# Designing a minibinder against a Trichuris suis β-propeller

Our target is the WD repeat-containing protein 54 beta-propeller domain-containing protein from Trichuris suis.

Target sequence: MKGVACRRDKLYIGSHTGQVYQLLVRGDIVDSVASLKELKDPVMDIAAHDNHLSTVSMLGKVAVYKVDAKNADSDTLVVHKVINTGLSINRMVIYKDLLFCGTMAGQIVAYDSNSADVVLEINAHSRPVTDLDVNESTDQILSASEDSFIHIWRIGNVREGQTSCSFSTSIANVPIVGGCFANFDGSAFIASGYDYSTLFYFSRQQQQQQQ

Starting binder: HNPREFKLLKPDKGSIIYTLVVPFEDDDGNRVYEIFYIDKSGKEYFLTVVIDLDDNLIIDVEKL

Predicted complex (target, then binder):
Amino acid sequence: MKGVACRRDKLYIGSHTGQVYQLLVRGDIVDSVASLKELKDPVMDIAAHDNHLSTVSMLGKVAVYKVDAKNADSDTLVVHKVINTGLSINRMVIYKDLLFCGTMAGQIVAYDSNSADVVLEINAHSRPVTDLDVNESTDQILSASEDSFIHIWRIGNVREGQTSCSFSTSIANVPIVGGCFANFDGSAFIASGYDYSTLFYFSRQQQQQQQ
Amino acid sequence: HNPREFKLLKPDKGSIIYTLVVPFEDDDGNRVYEIFYIDKSGKEYFLTVVIDLDDNLIIDVEKL
Repeated sequence: MKGVACRRDKLYIGSHTGQVYQLLVRGDIVDSVASLKELKDPVMDIAAHDNHLSTVSMLGKVAVYKVDAKNADSDTLVVHKVINTGLSINRMVIYKDLLFCGTMAGQIVAYDSNSADVVLEINAHSRPVTDLDVNESTDQILSASEDSFIHIWRIGNVREGQTSCSFSTSIANVPIVGGCFANFDGSAFIASGYDYSTLFYFSRQQQQQQQ
Repeated sequence: HNPREFKLLKPDKGSIIYTLVVPFEDDDGNRVYEIFYIDKSGKEYFLTVVIDLDDNLIIDVEKL
């Protein structure tokens, strides 16, 4: 239930009924505008980037929204595609025109947001994927899981099978519940552990010394 | 089990810097989102959004 994302000065917040509320934030003033209503099941996650917003429900339905080119000044989102994945998706992130989905089964599955085709399936983790993060500057994806592993994936030409794991680490006996890149060059990242009140910091230089 | 979930937000073409979201369900089954953000003047805020099972929203903003 990480049904929150931001794009421009808006927050997008998912509900139990599948609605996505749009909040315009200006300092201490928050205005609500008309909700997005394509999905009818509890929102699990929302991903936003540039002119693209996608949301996924508990039933694995994905609604892909794009800014209406004919009304771009109004920043109006219209339904572009609906994808019925049939998967239990916990996290979803946007990389270019692809949607990378982390499943409760520990898979990463990527969809083309325009055609709805599956373009990649990876058995990435032995337990649920809990977080995904994209670093577009290095073309990498981070995956975190309850299996206590973090993997870094270098995204190549996805349709030619060029996506590969470039780095892996773990926090022994700690189910990981969150993870993200900590810097622009992808050399550092942060994770959160189940029942830990502090964050774990990783640097690939520091991680090599620690291993 | 009640793990502390976090979502780090990356601003995208806006003036508001969202940093941390704490999503959870309260004892009544409402969705709660606690959101920390910084406006372009550097002022820090704490936004709480509660969504009940009938999709009624309660929004509260506190300047930190």

Every structure and outcome here is a computer prediction, not a measurement.

## The binder's first strands and the loop between them

We begin with K7M/I16V, which is predicted to bind worse than the starting design. In the binder's first strand, K7 forms a salt bridge with target D45 and hydrogen bonds to the backbone of target K2, V4 and I46. Methionine has no charged amine and keeps none of this. In the loop, the smaller valine gives up I16's contacts with target D9 and V25. Either loss could matter, and the starting design remains the parent.

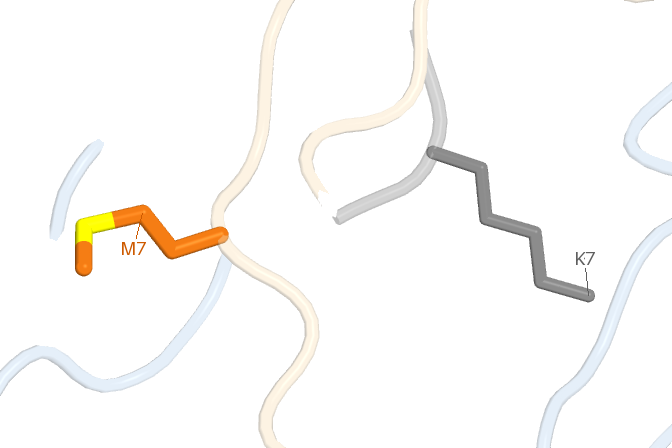
K7M with the old binder laid onto the new pose and no target residue near enough to draw; close-ups show old side chains in gray, new ones in orange and target residues in blue. Dashes in these pictures mark polar contacts in a single prediction; the text follows the consensus of the predictions, so the two can differ.

Trial 2, S15E/P23I, is predicted to bind more tightly. P23, in the second strand, only grazes target M1 and K2, whereas isoleucine rests against target K2 and may suit a strand better than proline. In the loop, E15 keeps the backbone hydrogen bond to target D9, but loses serine's other bond and brings two negative charges together. Isoleucine looks the likelier benefit, though we cannot separate the edits. Both go forward into the new parent.

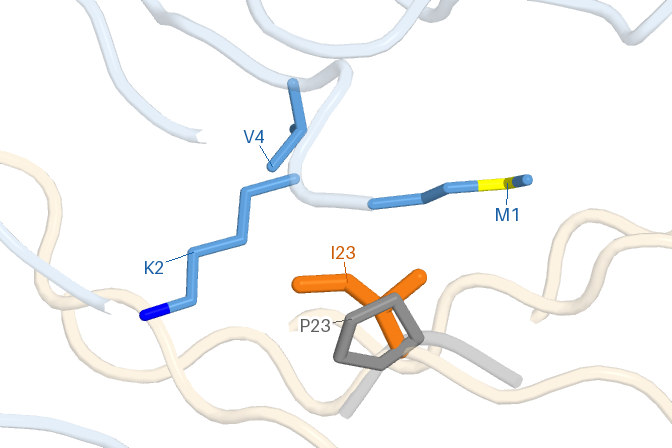
P23I beside target M1, K2 and V4.

## The face of the binder's sheet

Trial 3, Y33F/L47N, is expected to reduce affinity sharply, and no reliable bound arrangement emerges. In the parent, Y33 of the third strand lies against target G3, V4 and I13 and hydrogen-bonds to the backbone of target G3 and G14. L47, one strand over, covers target V30. The edits remove a hydroxyl and put a polar amide at a greasy contact, but without a trustworthy structure we can only suspect these causes.

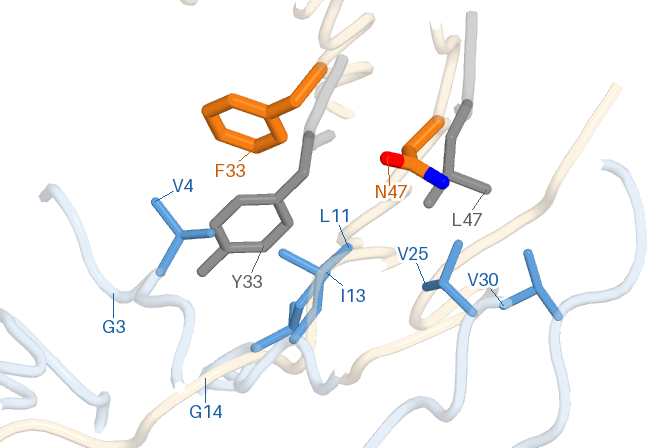
Y33F/L47N laid onto the parent's pose, with target G3, V4, I13, G14 and V30 among the residues drawn.

With L8H/I35E in trial 4, the binder is predicted to bind more weakly. L8 has only a marginal contact with target C180, and histidine makes no lasting one. In the third strand, glutamate still reaches target L11, as I35 does, but it sets a charge against a hydrophobic side chain, which is probably costly. Nearby, binder Y18 loses its hold on target D9 and V25. We keep the parent.

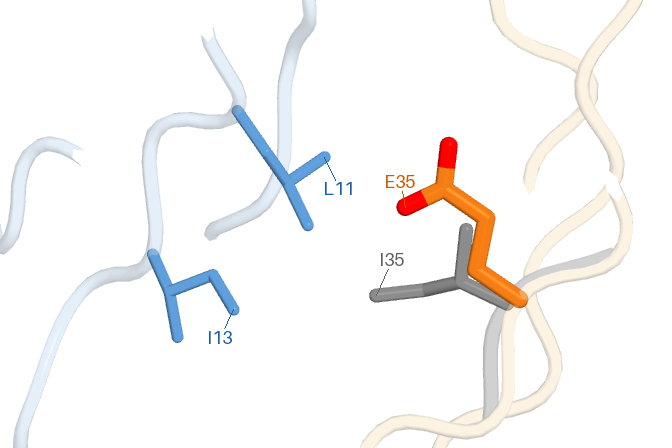
I35E beside target L11 and I13.

Trial 5 brings Y18F/D39S, and this design is predicted to bind better. Y18, in the second strand, nestles among target C6, D9, L11 and V25. Phenylalanine gives up the hydrogen bond to the target D9 backbone, but keeps those neighbours and adds target K10, so the ring may matter more than the hydroxyl. Position 39 only skims target G27 before and after, although losing its charge could also help. We carry both edits forward, and this becomes the parent.

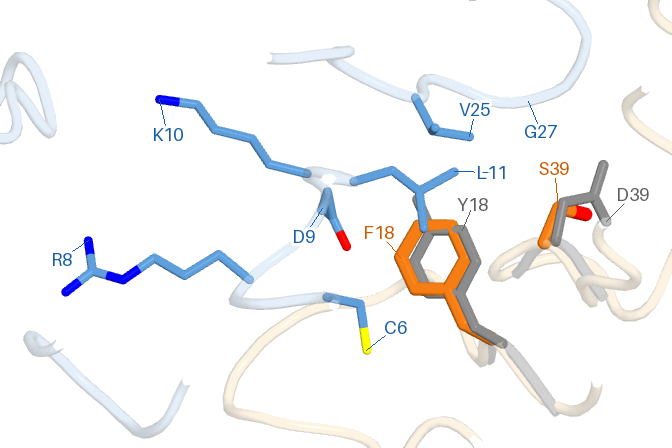
Y18F/D39S with target C6, R8, D9, K10, L11, V25 and G27.

In trial 6, F18N/Y37F is predicted to bind much worse. The small, polar asparagine loses everything the F18 ring contacts. In the third strand, F37 stays against target V25, but without tyrosine's hydroxyl it cannot hydrogen-bond to the target G27 backbone. Hydrophobic packing and a polar anchor disappear together, and both may contribute.

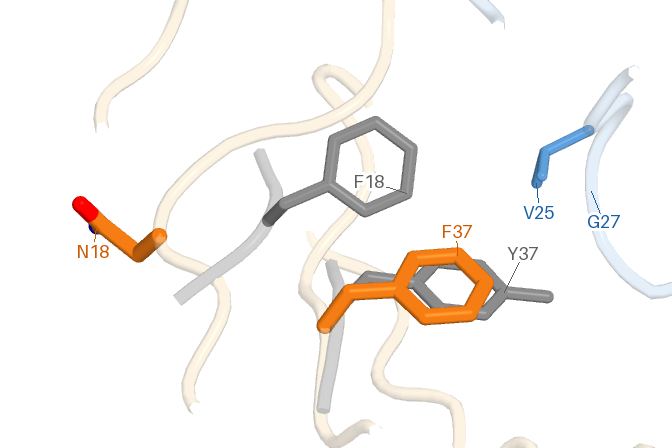
F18N/Y37F with the old binder laid onto the new pose, near target V25 and G27.

K13G/Y33F, our seventh trial, is expected to reduce affinity. Glycine removes the salt bridge between the binder's loop and target D50, and may also loosen that loop. F33 still lies against target V4 and I13 but loses the hydrogen bond to the target G14 backbone. Notice that the complex holds together here, so Y33F alone seems unlikely to explain the collapse in trial 3.

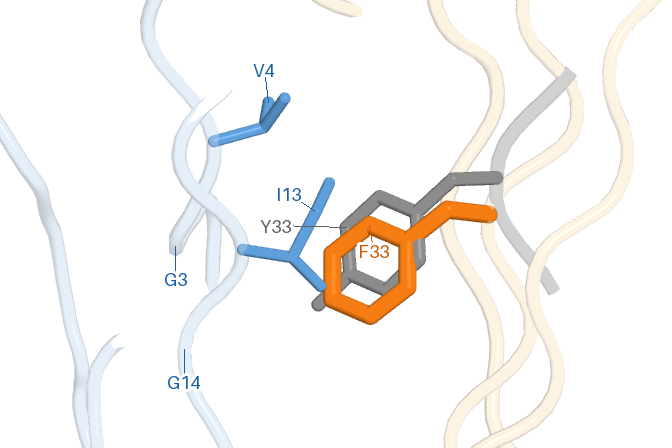
Y33F among target G3, V4, I13 and G14.

For trial 8 we have G14L/L47V, predicted to bind far more weakly. Binder G14 sits in the loop at the fringe of target R8 and D9, and leucine finds no stable partner there. Glycine may allow a turn that leucine resists, since neighbouring binder residues K10, D12 and K13 all lose contacts. Meanwhile V47, shorter than leucine, no longer reaches target V30. The parent stands.

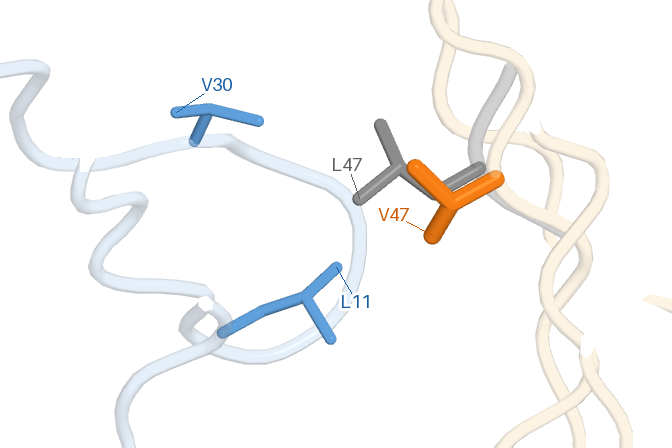
L47V near target L11 and V30.

## The charged contacts of the first strand and loop

Trial 9, K7E/L53M, is expected to reduce affinity greatly. Reversing the charge at binder position 7 turns the salt bridge with target D45 into a like-charge encounter and removes the hydrogen bonds to the target backbone. Lysine's unfavorable proximity to target R91 goes too, apparently without making up the loss. In a separate loop, M53 loses L53's backbone hydrogen bond to target H16 and only brushes that residue.

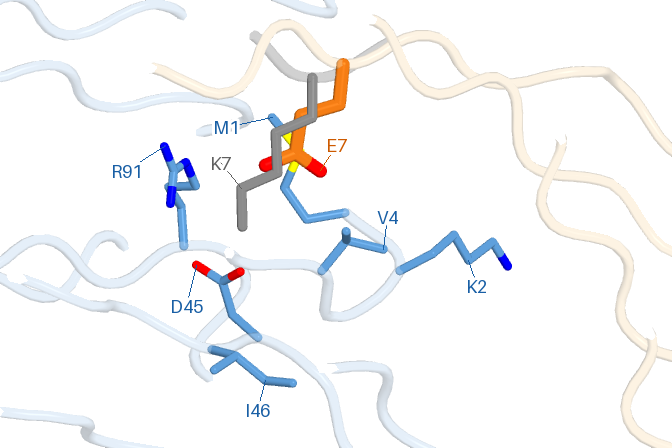
K7E with target M1, K2, V4, D45, I46 and R91.

The prediction for trial 10, E5R/L9R, is much weaker binding. Binder E5 hydrogen-bonds to the target M1 backbone and lies along target K2, while arginine ends up near the like charge of target R91. L9 fits against target A5 and C6, a nonpolar spot where arginine fails to settle. The binder shifts, and its K7 loses the bridge to target D45, so the added positive charges may unseat the first strand.

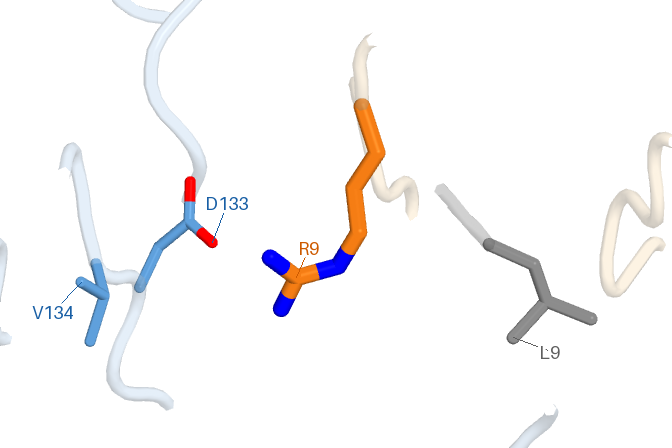
L9R with the old binder laid onto the new pose, near target D133 and V134.

Trial 11 is K10L/D12I, and it is predicted to bind far worse. Binder K10 forms a salt bridge with target D133 and a hydrogen bond to the target V134 backbone, and leucine can do neither. Binder D12 contacts target R7 and H49 and hydrogen-bonds to the backbone of target R8 and D50. Isoleucine retains only a glancing contact with target R7 and R8. This stretch of loop appears to need polar side chains.

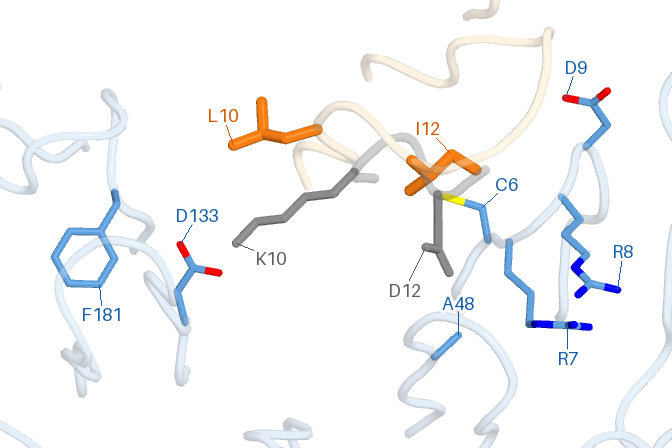
K10L/D12I with target R7, R8, D9 and D133 among the residues drawn.

## Around target C6 and L11

In trial 12, F18N/I59M is predicted to bind more weakly than the parent, which is still the trial 5 design. Asparagine again abandons the site around target C6, L11 and V25. In the fifth strand, methionine preserves I59's contacts with target L23 and V30, so the missing ring is the more plausible cause. The drop is smaller than in trial 6, hinting that Y37F carries a cost of its own there.

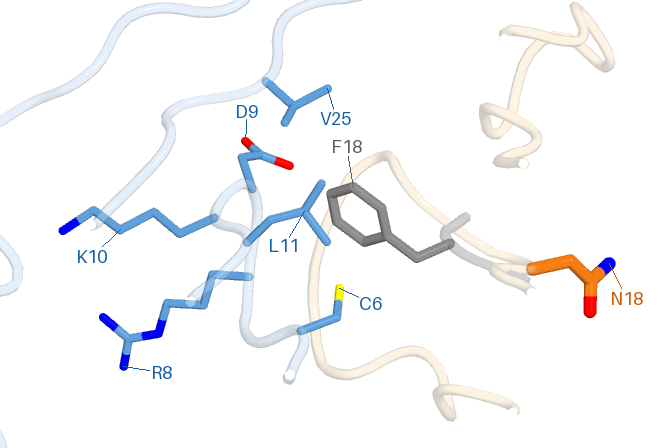
F18N with target C6, R8, D9, K10, L11 and V25.

L9I/Y33N, in trial 13, is expected to reduce affinity. Isoleucine is as greasy as leucine but branches closer to the backbone, and it keeps target C6 while losing target A5. N33 hardly reaches target V4 and I13, and the hydrogen bond to target G14 is gone. Asparagine can form hydrogen bonds, but it probably lacks the length and surface of tyrosine that this site uses.

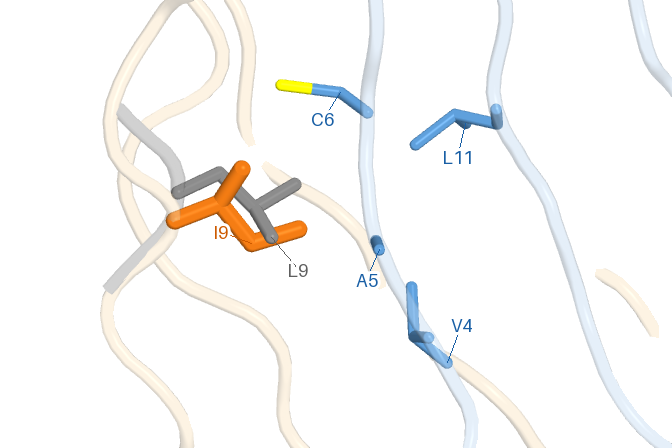
L9I beside target V4, A5, C6 and L11.

Trial 14, L9H/F18Y, is predicted to bind much more weakly. The binder shifts, neither new side chain holds a lasting contact, and binder E5 and K7 lose hydrogen bonds at the start of the target chain. Tyrosine occupies position 18 with good contacts in an earlier parent, so suspicion falls mainly on histidine, a polar ring replacing leucine against target A5 and C6.

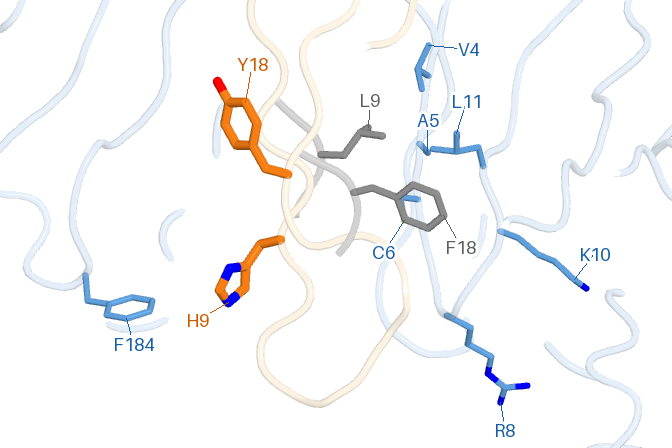
L9H/F18Y with target V4, A5, C6, K10 and L11 among the residues drawn.

## The third, fourth and fifth strands

Y37Q/V61H in trial 15 is expected to reduce affinity substantially. Glutamine lacks Y37's ring, only grazes target L11, V25 and G27, and loses the hydrogen bond to the target G27 backbone. In the fifth strand, V61 sits against target D28 and V30, where the larger, more polar histidine makes no sustained contact. Both edits loosen the grip on the same stretch of target.

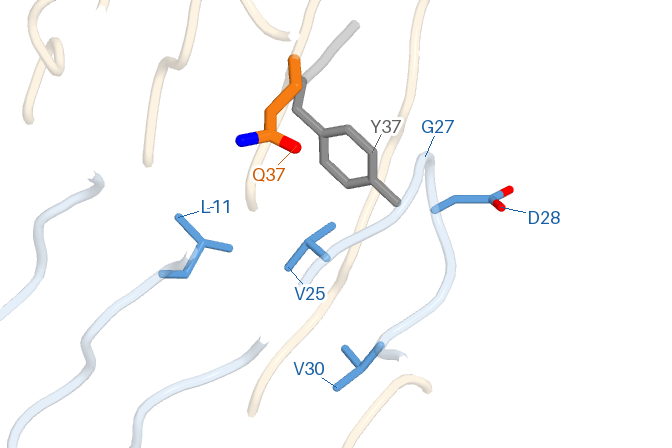
Y37Q with target L11, V25, G27, D28 and V30.

Trial 16 combines Y33F/V49Q and is predicted to bind far worse. F33 keeps target I13 but loses target V4 and the bond to target G14. In the fourth strand, glutamine still meets target I13, now offering a polar amide in place of valine's hydrocarbon. The binder moves, and even its K10 bridge to target D133 breaks. Since the drop is milder with Y33F in trial 7, V49Q probably adds to the damage.

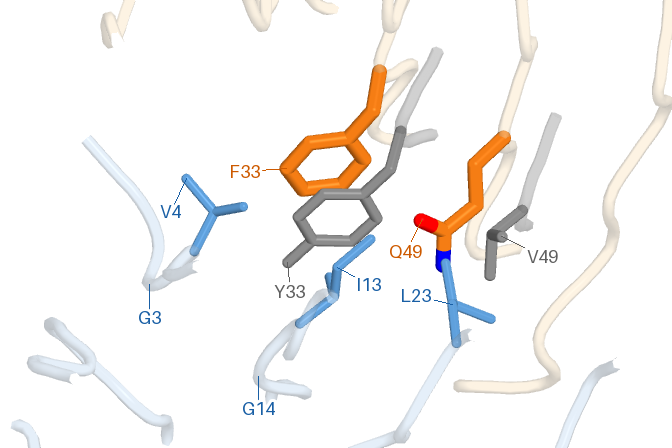
Y33F/V49Q with target G3, V4, I13, G14 and L23.

With Y37K/V61A, trial 17 is predicted to bind far more weakly. Flexible, charged lysine replaces neither tyrosine's contact with target V25 nor its hydrogen bond to target G27. Alanine seems too short to reach target D28 and V30 as valine does. As in trial 15, both positions change together, so we cannot divide the loss between them.

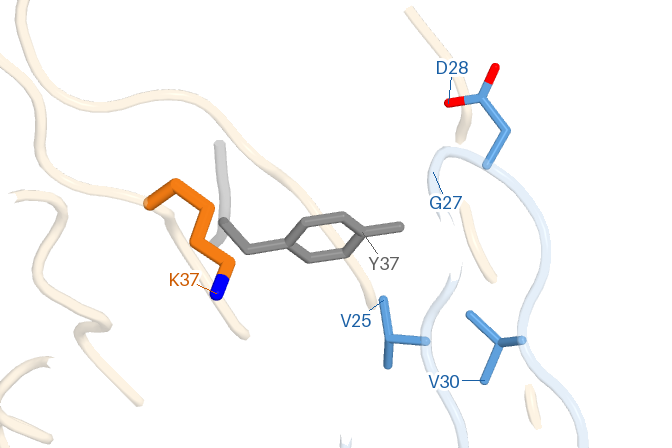
Y37K near target V25, G27, D28 and V30.

## What this target wants

The best design overall comes from trial 5 and carries S15E/Y18F/P23I/D39S. It is predicted to bind far better than the starting design, with a confidently modelled interface.

Final binder: HNPREFKLLKPDKGEIIFTLVVIFEDDDGNRVYEIFYISKSGKEYFLTVVIDLDDNLIIDVEKL

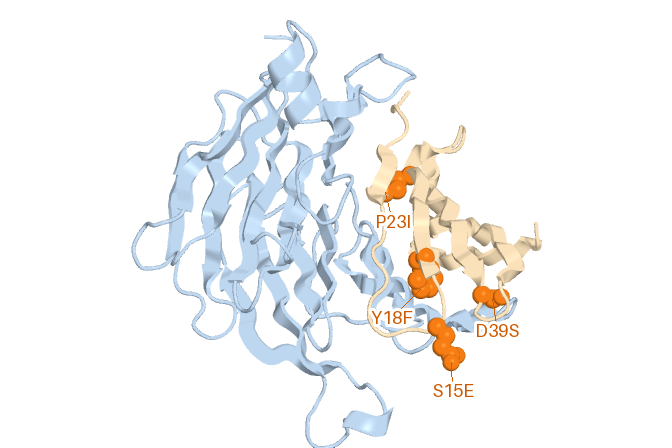
The whole final complex, with the target pale blue, the binder pale orange and the side chains that differ from the start as orange spheres.

Because the edits come in pairs, our advice on single positions is inference. The predictions favor a hydrophobic face bordered by specific polar contacts. On that face, they favor binder L9 against target A5 and C6, an aromatic ring at position 18 among target C6, L11 and V25, and I23 beside target K2. Binder I35, L47, V49 and V61 supply well-sized aliphatic side chains for target L11, I13 and V30. At binder positions 33 and 37, tyrosine is favored, combining a ring with a hydrogen bond to the backbone of target G14 and G27 respectively.

At the border, the predictions favor lysines at binder positions 7, 10 and 13, facing target D45, D133 and D50, along with the binder's acidic E5 and D12 and the glycine at 14. Binder D55 hydrogen-bonds to target S15, T17, Q19 and Y21, though no trial tests it.

What the predictions discourage is putting polar or charged groups on the hydrophobic face, shortening side chains that just reach their partners, stripping the hydroxyls from binder Y33 and Y37, and removing or reversing the charges that pair with the target's aspartates.